Designing a minibinder for a Crinkler effector domain

The surface this binder covers is a patch of helices and loops on the Crinkler effector protein N-terminal domain-containing protein from Peronosporaceae. It combines nonpolar side chains with several acidic ones.

Target sequence: MVKLFCAIVGVAGSAFSVRVDESDSVDDLKKAIKGEKPNDYHVFLAKTDGAWLSSLTEDVKKLKKGEKTALVEAVTHKDNELQGEDPISEYLEGIDAPKVKQIHVLVVVPEQQWLWI

Starting binder, 93 residues: SPLNYEAMEELIEELEKLKNEFDPRASDKIRAVRFIMRAFIELMKKILREGSVTRRQMEKLRSYVNRVKYYGSSPEIQKAAALMEKLIELLAQ

A model of the two together, with the target as the first chain:
């Protein structure tokens, strides 16, 4: 069981957490996110240069205002999307002992579902 | 034709050195370029370990080149794109 900190890209708001088992699929991760924020999602690892994105960075400060940096745009490109059938454990290599103020997952809502968030 | 491992490994190492010369503190655009270059390098290393390249992997490699070029025309970005293109050319032979 792991706790993953998530941030929605393009929507002002705070990061939120979900709990999943490492053996769960990325589809199970999306369902857990949907229980917190009811939408369909594309999900991405918030990891650059072998390190998780820190909540203290300008990237995350802008994310909380509903803005994107060039780095966040690169990380959330379709080439980097997590595949729903994959086990979450495939992506969790390098999650070390508990580190506060990290973002682990970036969440993008498909454009056609931006009705009222 | 078989993969030219020696030439490709040398170019990958050169590309990795170039990536490390980009200062991640300079801008978010430079961090984005570094991220894309790392993704390209990791995919190239996977291709070399497996001994073959798929059509989808080639499409990703070409996408990474275009994504790097998106961030500008500075000499260092042009150098990165040129190295990446040379690696793709070696794969396509």
């Amino acid at each position: 069981m792991v706790k993953l900190f998530c941030a929605i890209v393009g929507v002002a708001g705070s990061a939120f957490s979900v709990r999943v088992d490492e053996s769960d699929s990325v589809d199970d991760l999306k369902k857990a996110i949907k229980g917190e924020k009811p939408n369909d999602y594309h999900v991405f690892l918030a990891k650059t240069d072998g390190a998780w994105l820190s909540s203290l960075t300008e990237d995350v400060k802008k994310l909380k205002k509903g803005e994107k940096t060039a780095l966040v745009e690169a990380v959330t490109h379709k080439d980097n999307e997590l595949q729903g059938e994959d086990p979450i454990s495939e992506y969790l290599e390098g999650i070390d002992a508990p580190k506060v103020k990290q973002i682990h997952v970036l969440v993008v809502v498909p454009e056609q579902q931006w009705l009222w968030i | 034709s078989p993969l030219n491992y020696e030439a490709m490994e040398e170019l990958i190492e050169e590309l990795e050195k170039l990536k490390n010369e980009f200062d991640p503190r300079a801008s978010d655009k430079i961090r984005a370029v570094r991220f894309i270059m790392r993704a390209f390098i990791e995919l190239m290393k996977k291709i070399l370990r497996e001994g073959s390249v798929t059509r989808r992997q080639m499409e990703k490699l070409r996408s990474y080149v275009n994504r790097v070029k998106y961030y500008g025309s500075s000499p260092e970005i042009q150098k990165a794109a040129a190295l990446m293109e040379k690696l793709i050319e070696l794969l396509a032979q």

At the outset, binder helix 2 does most of the touching. Its F35 rests against target T48, L71, A74, V75 and N80, while its R31 and R34 form salt bridges with target D59 and D49. From binder helix 3, S63 reaches target D79, and R67 meets target A74, H77, D79 and N80.

All structures and outcomes here come from computation, with no experiment behind them. Each design mutates the template, meaning the best binder so far, and is compared with it.

Q: With D28S/A39F, is the binder predicted to become less sticky toward the target?

A: No, it is predicted to become much stickier. In helix 2, binder D28 only leans on target T69 and A70, whereas S28 hydrogen bonds to target D59 and T69 and to the backbone of A70 and L71. A small hydroxyl plausibly suits this spot better than a negative charge near another aspartate. Further along the helix, F39 grazes target N80, where A39 has no lasting contact. Binder Y71 gains a hydrogen bond to target E73, while S63 and R67 lose their links to target D79. The mutations arrive together, so neither can take sole credit, and both enter the template.

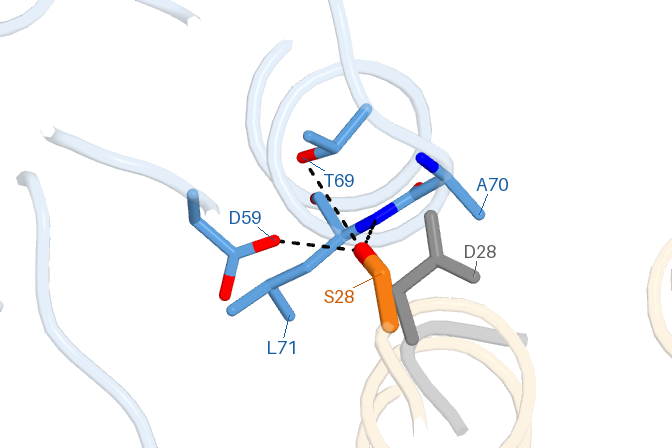
D28S beside target D59, T69, A70 and L71, with the old side chain gray, the new one orange and target residues blue. Each close-up shows one of several predicted models, with close polar atoms joined by dashes; the text follows the consensus of the predictions, so the two can differ.

Q: If the S28W/F35S variant were made, would it be expected to lose grip on the target?

A: Yes, its predicted grip would loosen greatly. The complex has no reliable modelled arrangement, so new contacts cannot be read. Tryptophan removes the hydroxyl that bonds around target T69, and serine removes the ring lying on target T48, A74, V75 and N80. Either loss could be responsible. The template stays.

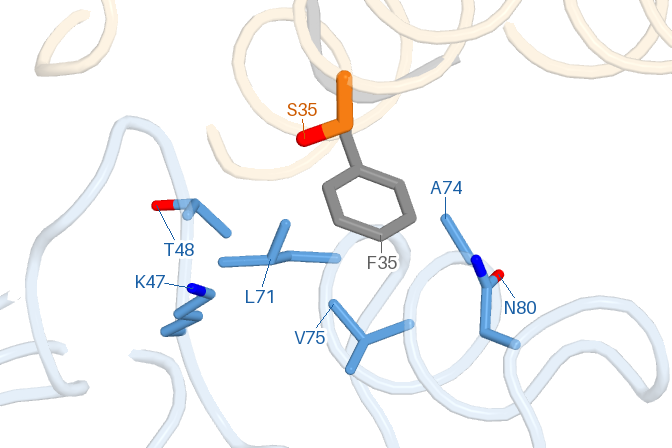
F35S overlaid on the template's pose, near target K47, T48, L71, A74, V75 and N80.

Q: Would the binder be predicted to bind better or worse after K19R?

A: Better. Binder K19, in helix 1, has no persistent contact with the target, but R19 forms a salt bridge with target D49. Arginine's longer reach and broad charged tip probably help it meet this loop aspartate. R19 is carried forward.

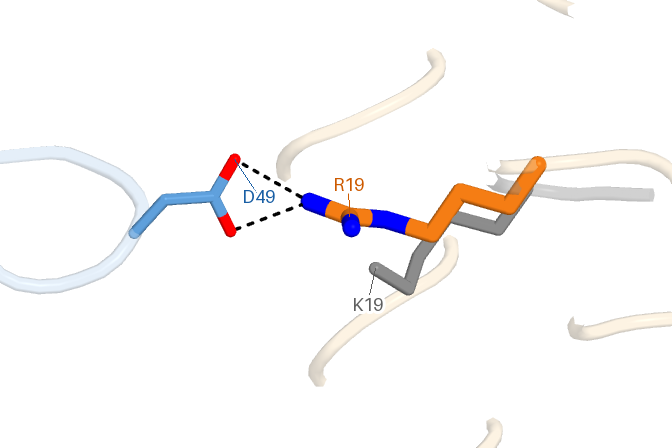
K19R with target D49.

Q: In which direction does F35A shift predicted affinity?

A: Downward, and steeply. Alanine only brushes target T48 and L71, leaving most of the ring's patch uncovered. Binder F39 settles against target N80, but binder Y71 loses its bond to target E73. This single mutation suggests that the ring's nonpolar packing is central to the interface, and the template keeps F35.

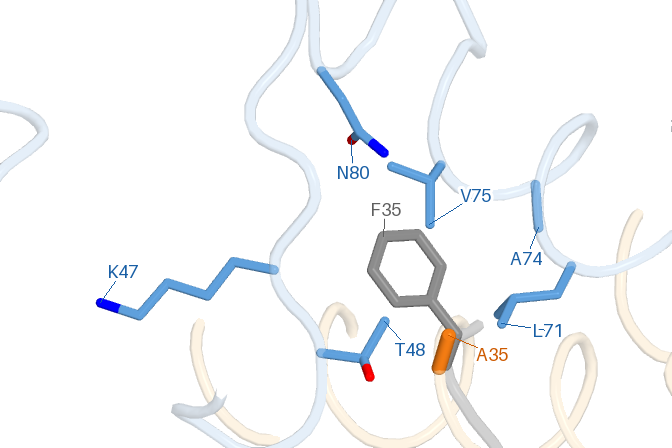
F35A among target K47, T48, L71, A74, V75 and N80.

Q: Does R34K/R67V make the binder less sticky in the prediction?

A: Yes, far less sticky, and no dependable binding position emerges. In the template, R34 of helix 2 pairs with target D49, while R67 of helix 3 bonds to the backbone of target A74 and lies against H77. Lysine keeps the charge with a shorter reach, and valine's side chain cannot hydrogen bond at all. The two effects cannot be separated, and both arginines stay.

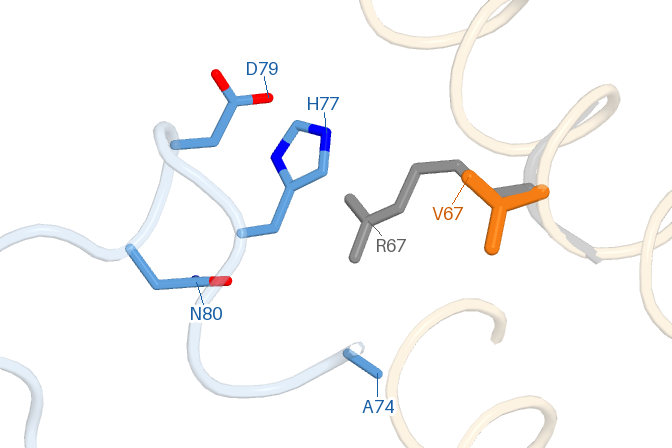
R67V placed on the template's pose, near target A74, H77, D79 and N80.

Q: Would the F35Q variant lose grip in the model?

A: Yes, its modelled grip would loosen. Of the ring's partners, glutamine keeps only target T48, and binder R38 loses its salt bridge to target D49. New contacts from binder F39 and Y64 to target N80, and from S63 to target D79, do not make up the difference. A polar amide seems a poor cover for target A74 and V75. The template is unchanged.

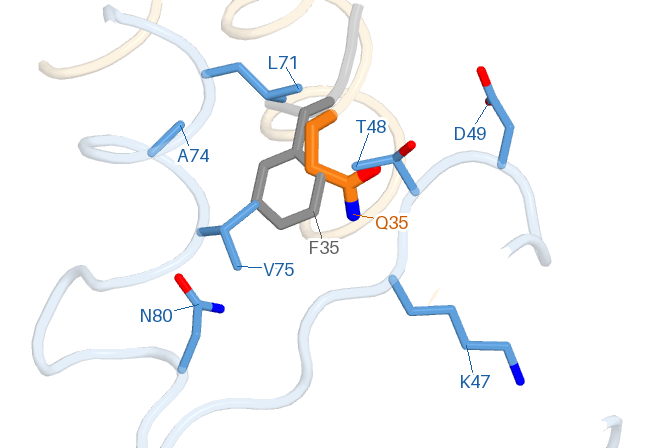
F35Q with target K47, T48, D49, L71, A74, V75 and N80.

Q: Is binding expected to be better or worse after R34Y/Y70V?

A: Much worse, apparently, with no trustworthy model of the complex. Tyrosine lacks the charge with which binder R34 pairs with target D49. Binder Y70, in helix 3, only skims target E73, so the lost salt bridge is the more obvious suspect, though nothing isolates it. Neither mutation is kept.

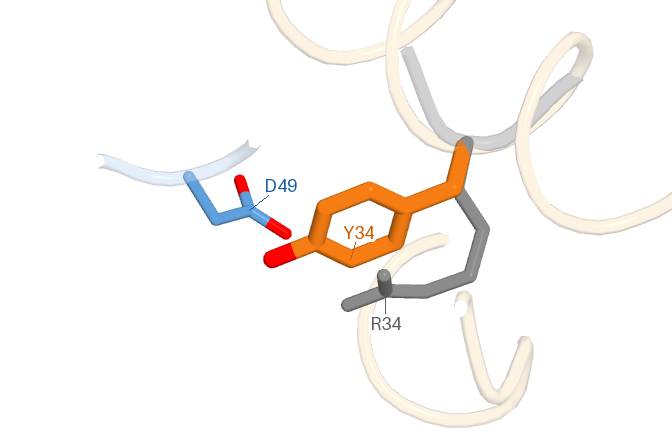
R34Y superimposed on the template's pose, beside target D49.

Q: Which way does F35T/R38L move the computed affinity?

A: Downward. Threonine makes only glancing contact with target K47, T48, D49, L71 and V75. One turn along helix 2, leucine still rests on target D49 but cannot form the salt bridge of R38. Binder S63 and R67 regain their links to target D79, and F39 meets target N80, yet this seemingly fails to offset the lost packing and charge. The template stands.

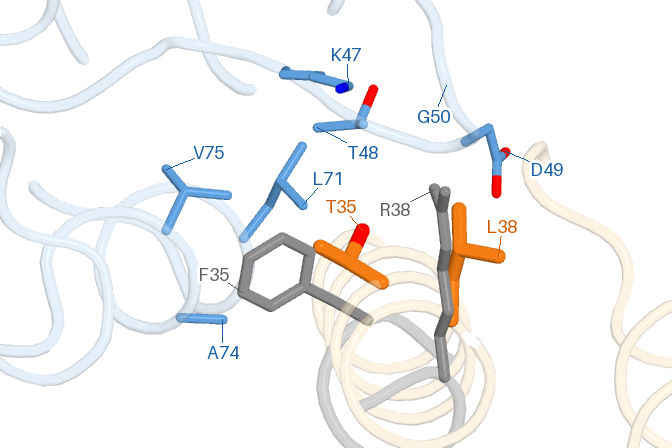
F35T/R38L near target K47, T48, D49, G50, L71, A74 and V75.

Q: With F35V/R38S, is the binder expected to become less sticky?

A: Yes, less sticky. Valine sits against target T48, L71 and V75 but misses A74 and N80, and serine offers target D49 a hydrogen bond in place of a salt bridge. Binder R19, R31 and Y71 lose links to target D49, E58 and E73, respectively. Gains include a salt bridge from binder E42 to target K47. Being nonpolar may not be enough at position 35, although the second mutation clouds that reading. Both are discarded.

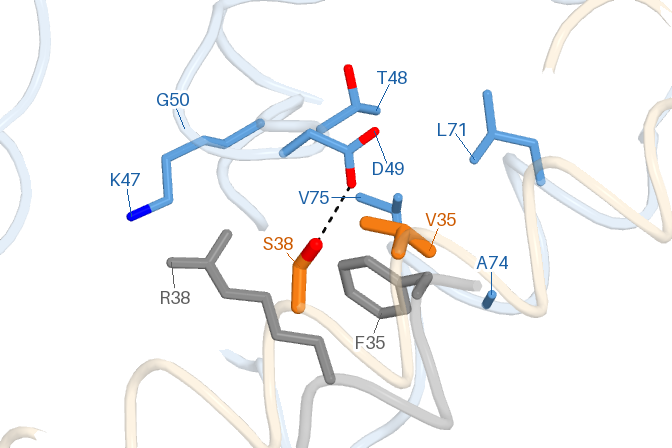
F35V/R38S near target K47, T48, D49, G50, L71, A74 and V75.

Q: If S28T were made, would the predicted grip loosen?

A: Yes, sharply, and the binder no longer has a credible modelled placement. Threonine keeps the hydroxyl and adds just a methyl group. The likely explanation is that serine fits so closely among target D59, T69, A70 and L71 that a branch next to the backbone disrupts its hydrogen bonds. S28 remains.

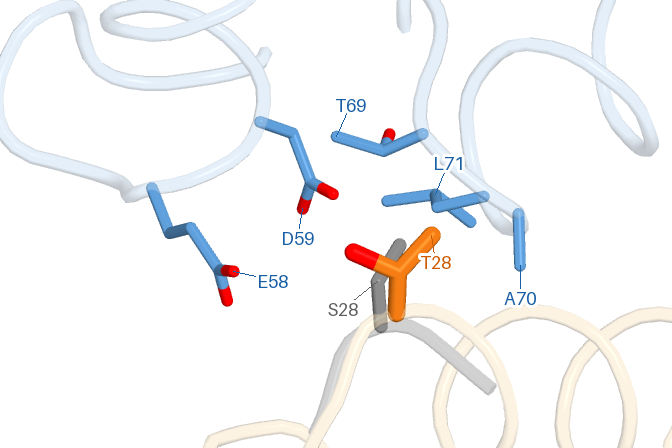
S28T set onto the template's pose, among target E58, D59, T69, A70 and L71.

Q: Would the modelled binder bind better or worse after F39Y/R67K?

A: Far worse, apparently. Binder Y39 loses the light touch that F39 has on target N80. Binder K67 stays against target H77, hydrogen bonds to it and adds a salt bridge to target D79, but gives up arginine's bond to the backbone of target A74. That backbone bond may matter more than the new pairings, or the tyrosine may be at fault. The template keeps F39 and R67.

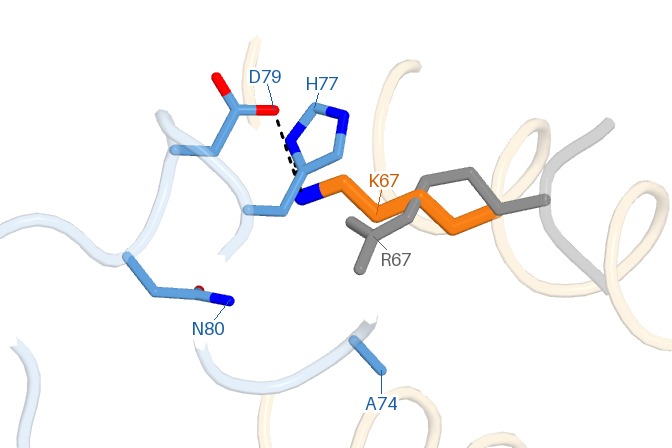
R67K with target A74, H77, D79 and N80.

Q: In which direction does S28L/I36V shift expected affinity?

A: Strongly downward, with no convincing bound arrangement. Leucine brings bulk and no hydroxyl to the site around target D59 and T69, consistent with the idea that space there is tight. Valine shortens binder I36, which rests on target A74, and may contribute too. Neither is adopted.

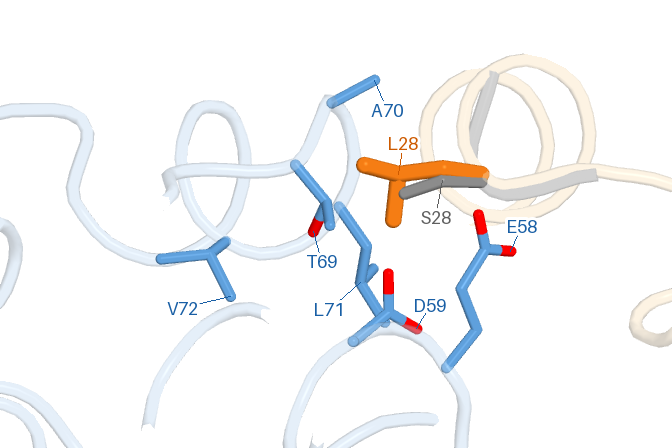
S28L overlaid on the template's pose, near target E58, D59, T69, A70, L71 and V72.

Q: Does the prediction make the E42D/Y64A variant less sticky?

A: No, it comes out stickier. Neither binder position 42 in helix 2 nor position 64 in helix 3 holds a stable contact with the target, before or after. Elsewhere, binder F39 and K60 come to rest on target D79, while R38 loses its salt bridge to target D49. A small change in seating is possible, but the contacts do not clearly explain the gain. Both mutations join the template.

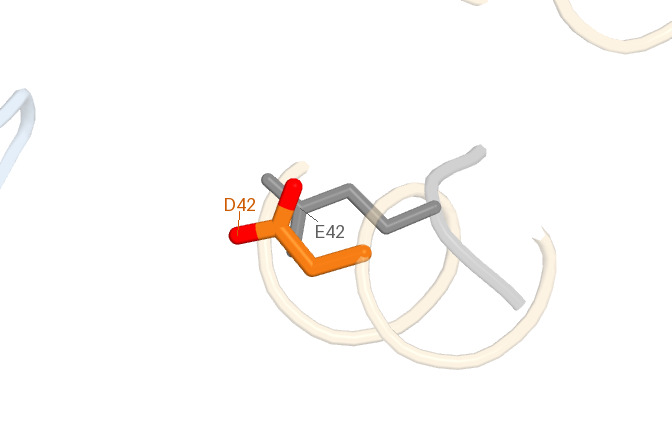
E42D, with no target residue near enough to draw.

Q: Would A32M/Y71F be expected to cost the binder its grip?

A: Yes, the predicted grip would loosen severely, leaving the binding position uncertain. Binder A32 in helix 2 lies against target A70, where methionine may not fit. Binder Y71 in helix 3 also touches target A70, and phenylalanine lacks the hydroxyl it uses to bond to target E73. Crowding, the lost bond or both could be the cause. The template stays.

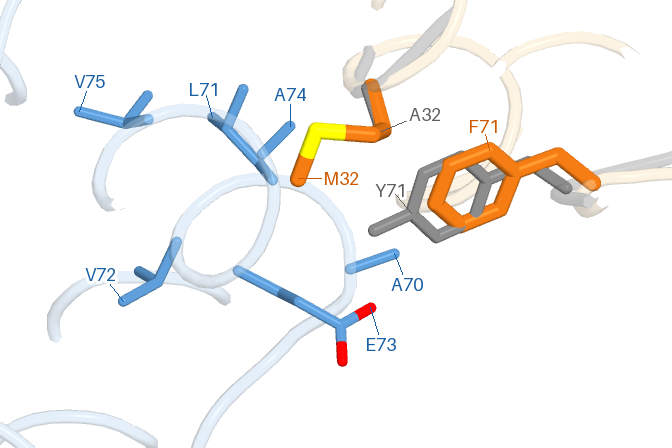
A32M/Y71F placed on the template's pose, beside target A70, L71, V72, E73, A74 and V75.

Q: Is predicted binding better or worse after F35M/K60L?

A: Much worse, and the model finds no reliable way to seat the binder. Flexible methionine may not reproduce the flat ring's fit on target T48, A74, V75 and N80. In helix 3, leucine removes the positive charge of binder K60 beside target D79. The blame cannot be divided, and neither mutation is retained.

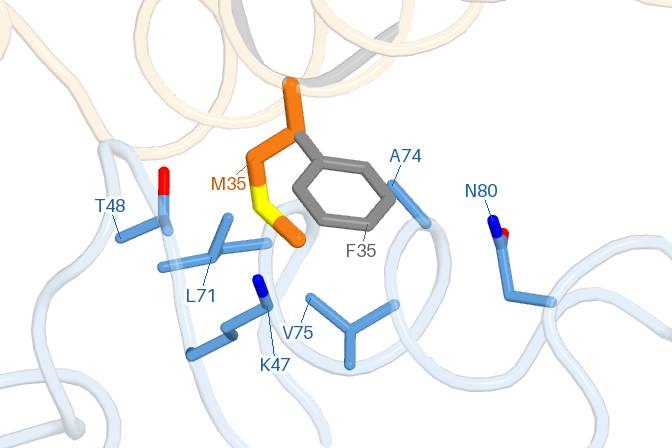
F35M superimposed on the template's pose, near target K47, T48, L71, A74, V75 and N80.

Q: Which way does S63N shift predicted affinity?

A: Neither direction; affinity is likely about the same. Binder S63 in helix 3 just grazes target H77 and D79, whereas N63 hydrogen bonds to D79. Binder R67 gains a bond to target N80, but F39 loses its contact with target D79. The changes may simply cancel, and the template keeps S63.

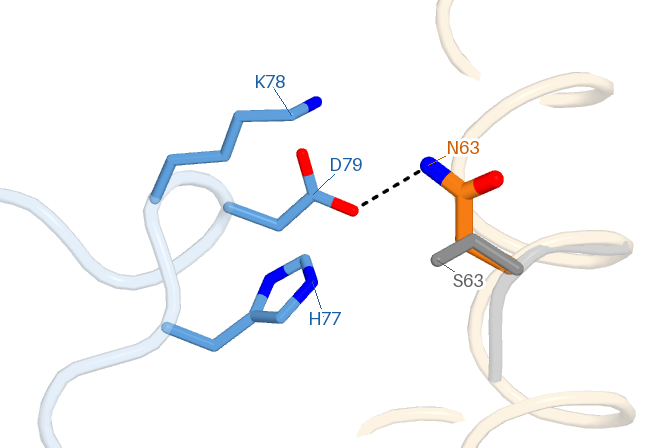
S63N with target H77, K78 and D79.

The best design overall is K19R/D28S/A39F/E42D/Y64A, which is predicted to bind far better than the starting binder, with a confidently modelled interface.

Final binder: SPLNYEAMEELIEELEKLRNEFDPRASSKIRAVRFIMRFFIDLMKKILREGSVTRRQMEKLRSAVNRVKYYGSSPEIQKAAALMEKLIELLAQ

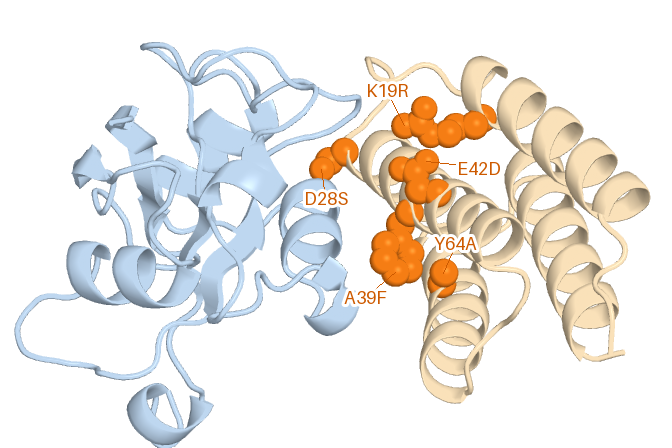
The final complex, with the target pale blue, the binder pale orange and side chains that differ from the start as orange spheres.

For this target, the predictions favor two anchors on binder helix 2: a serine at 28 to bond around target D59, T69, A70 and L71, and a phenylalanine at 35 to cover target T48, A74, V75 and N80. Around them, they favor arginines, with binder R19 and R34 facing target D49, R31 facing target D59, and R67 reaching the backbone of target A74. The best design also has A32, I36 and Y71 against target A70, A74 and E73, and F39 and K60 against target D79, though their separate contributions are untested.

The predictions argue against bulk or branching at binder position 28 and against small or polar replacements at 35. Every design that replaces R34 or R67 also fares poorly, though always alongside another mutation. Extra polar contacts with target D79 bring no reliable predicted gain, so they are no reason to give up either anchor.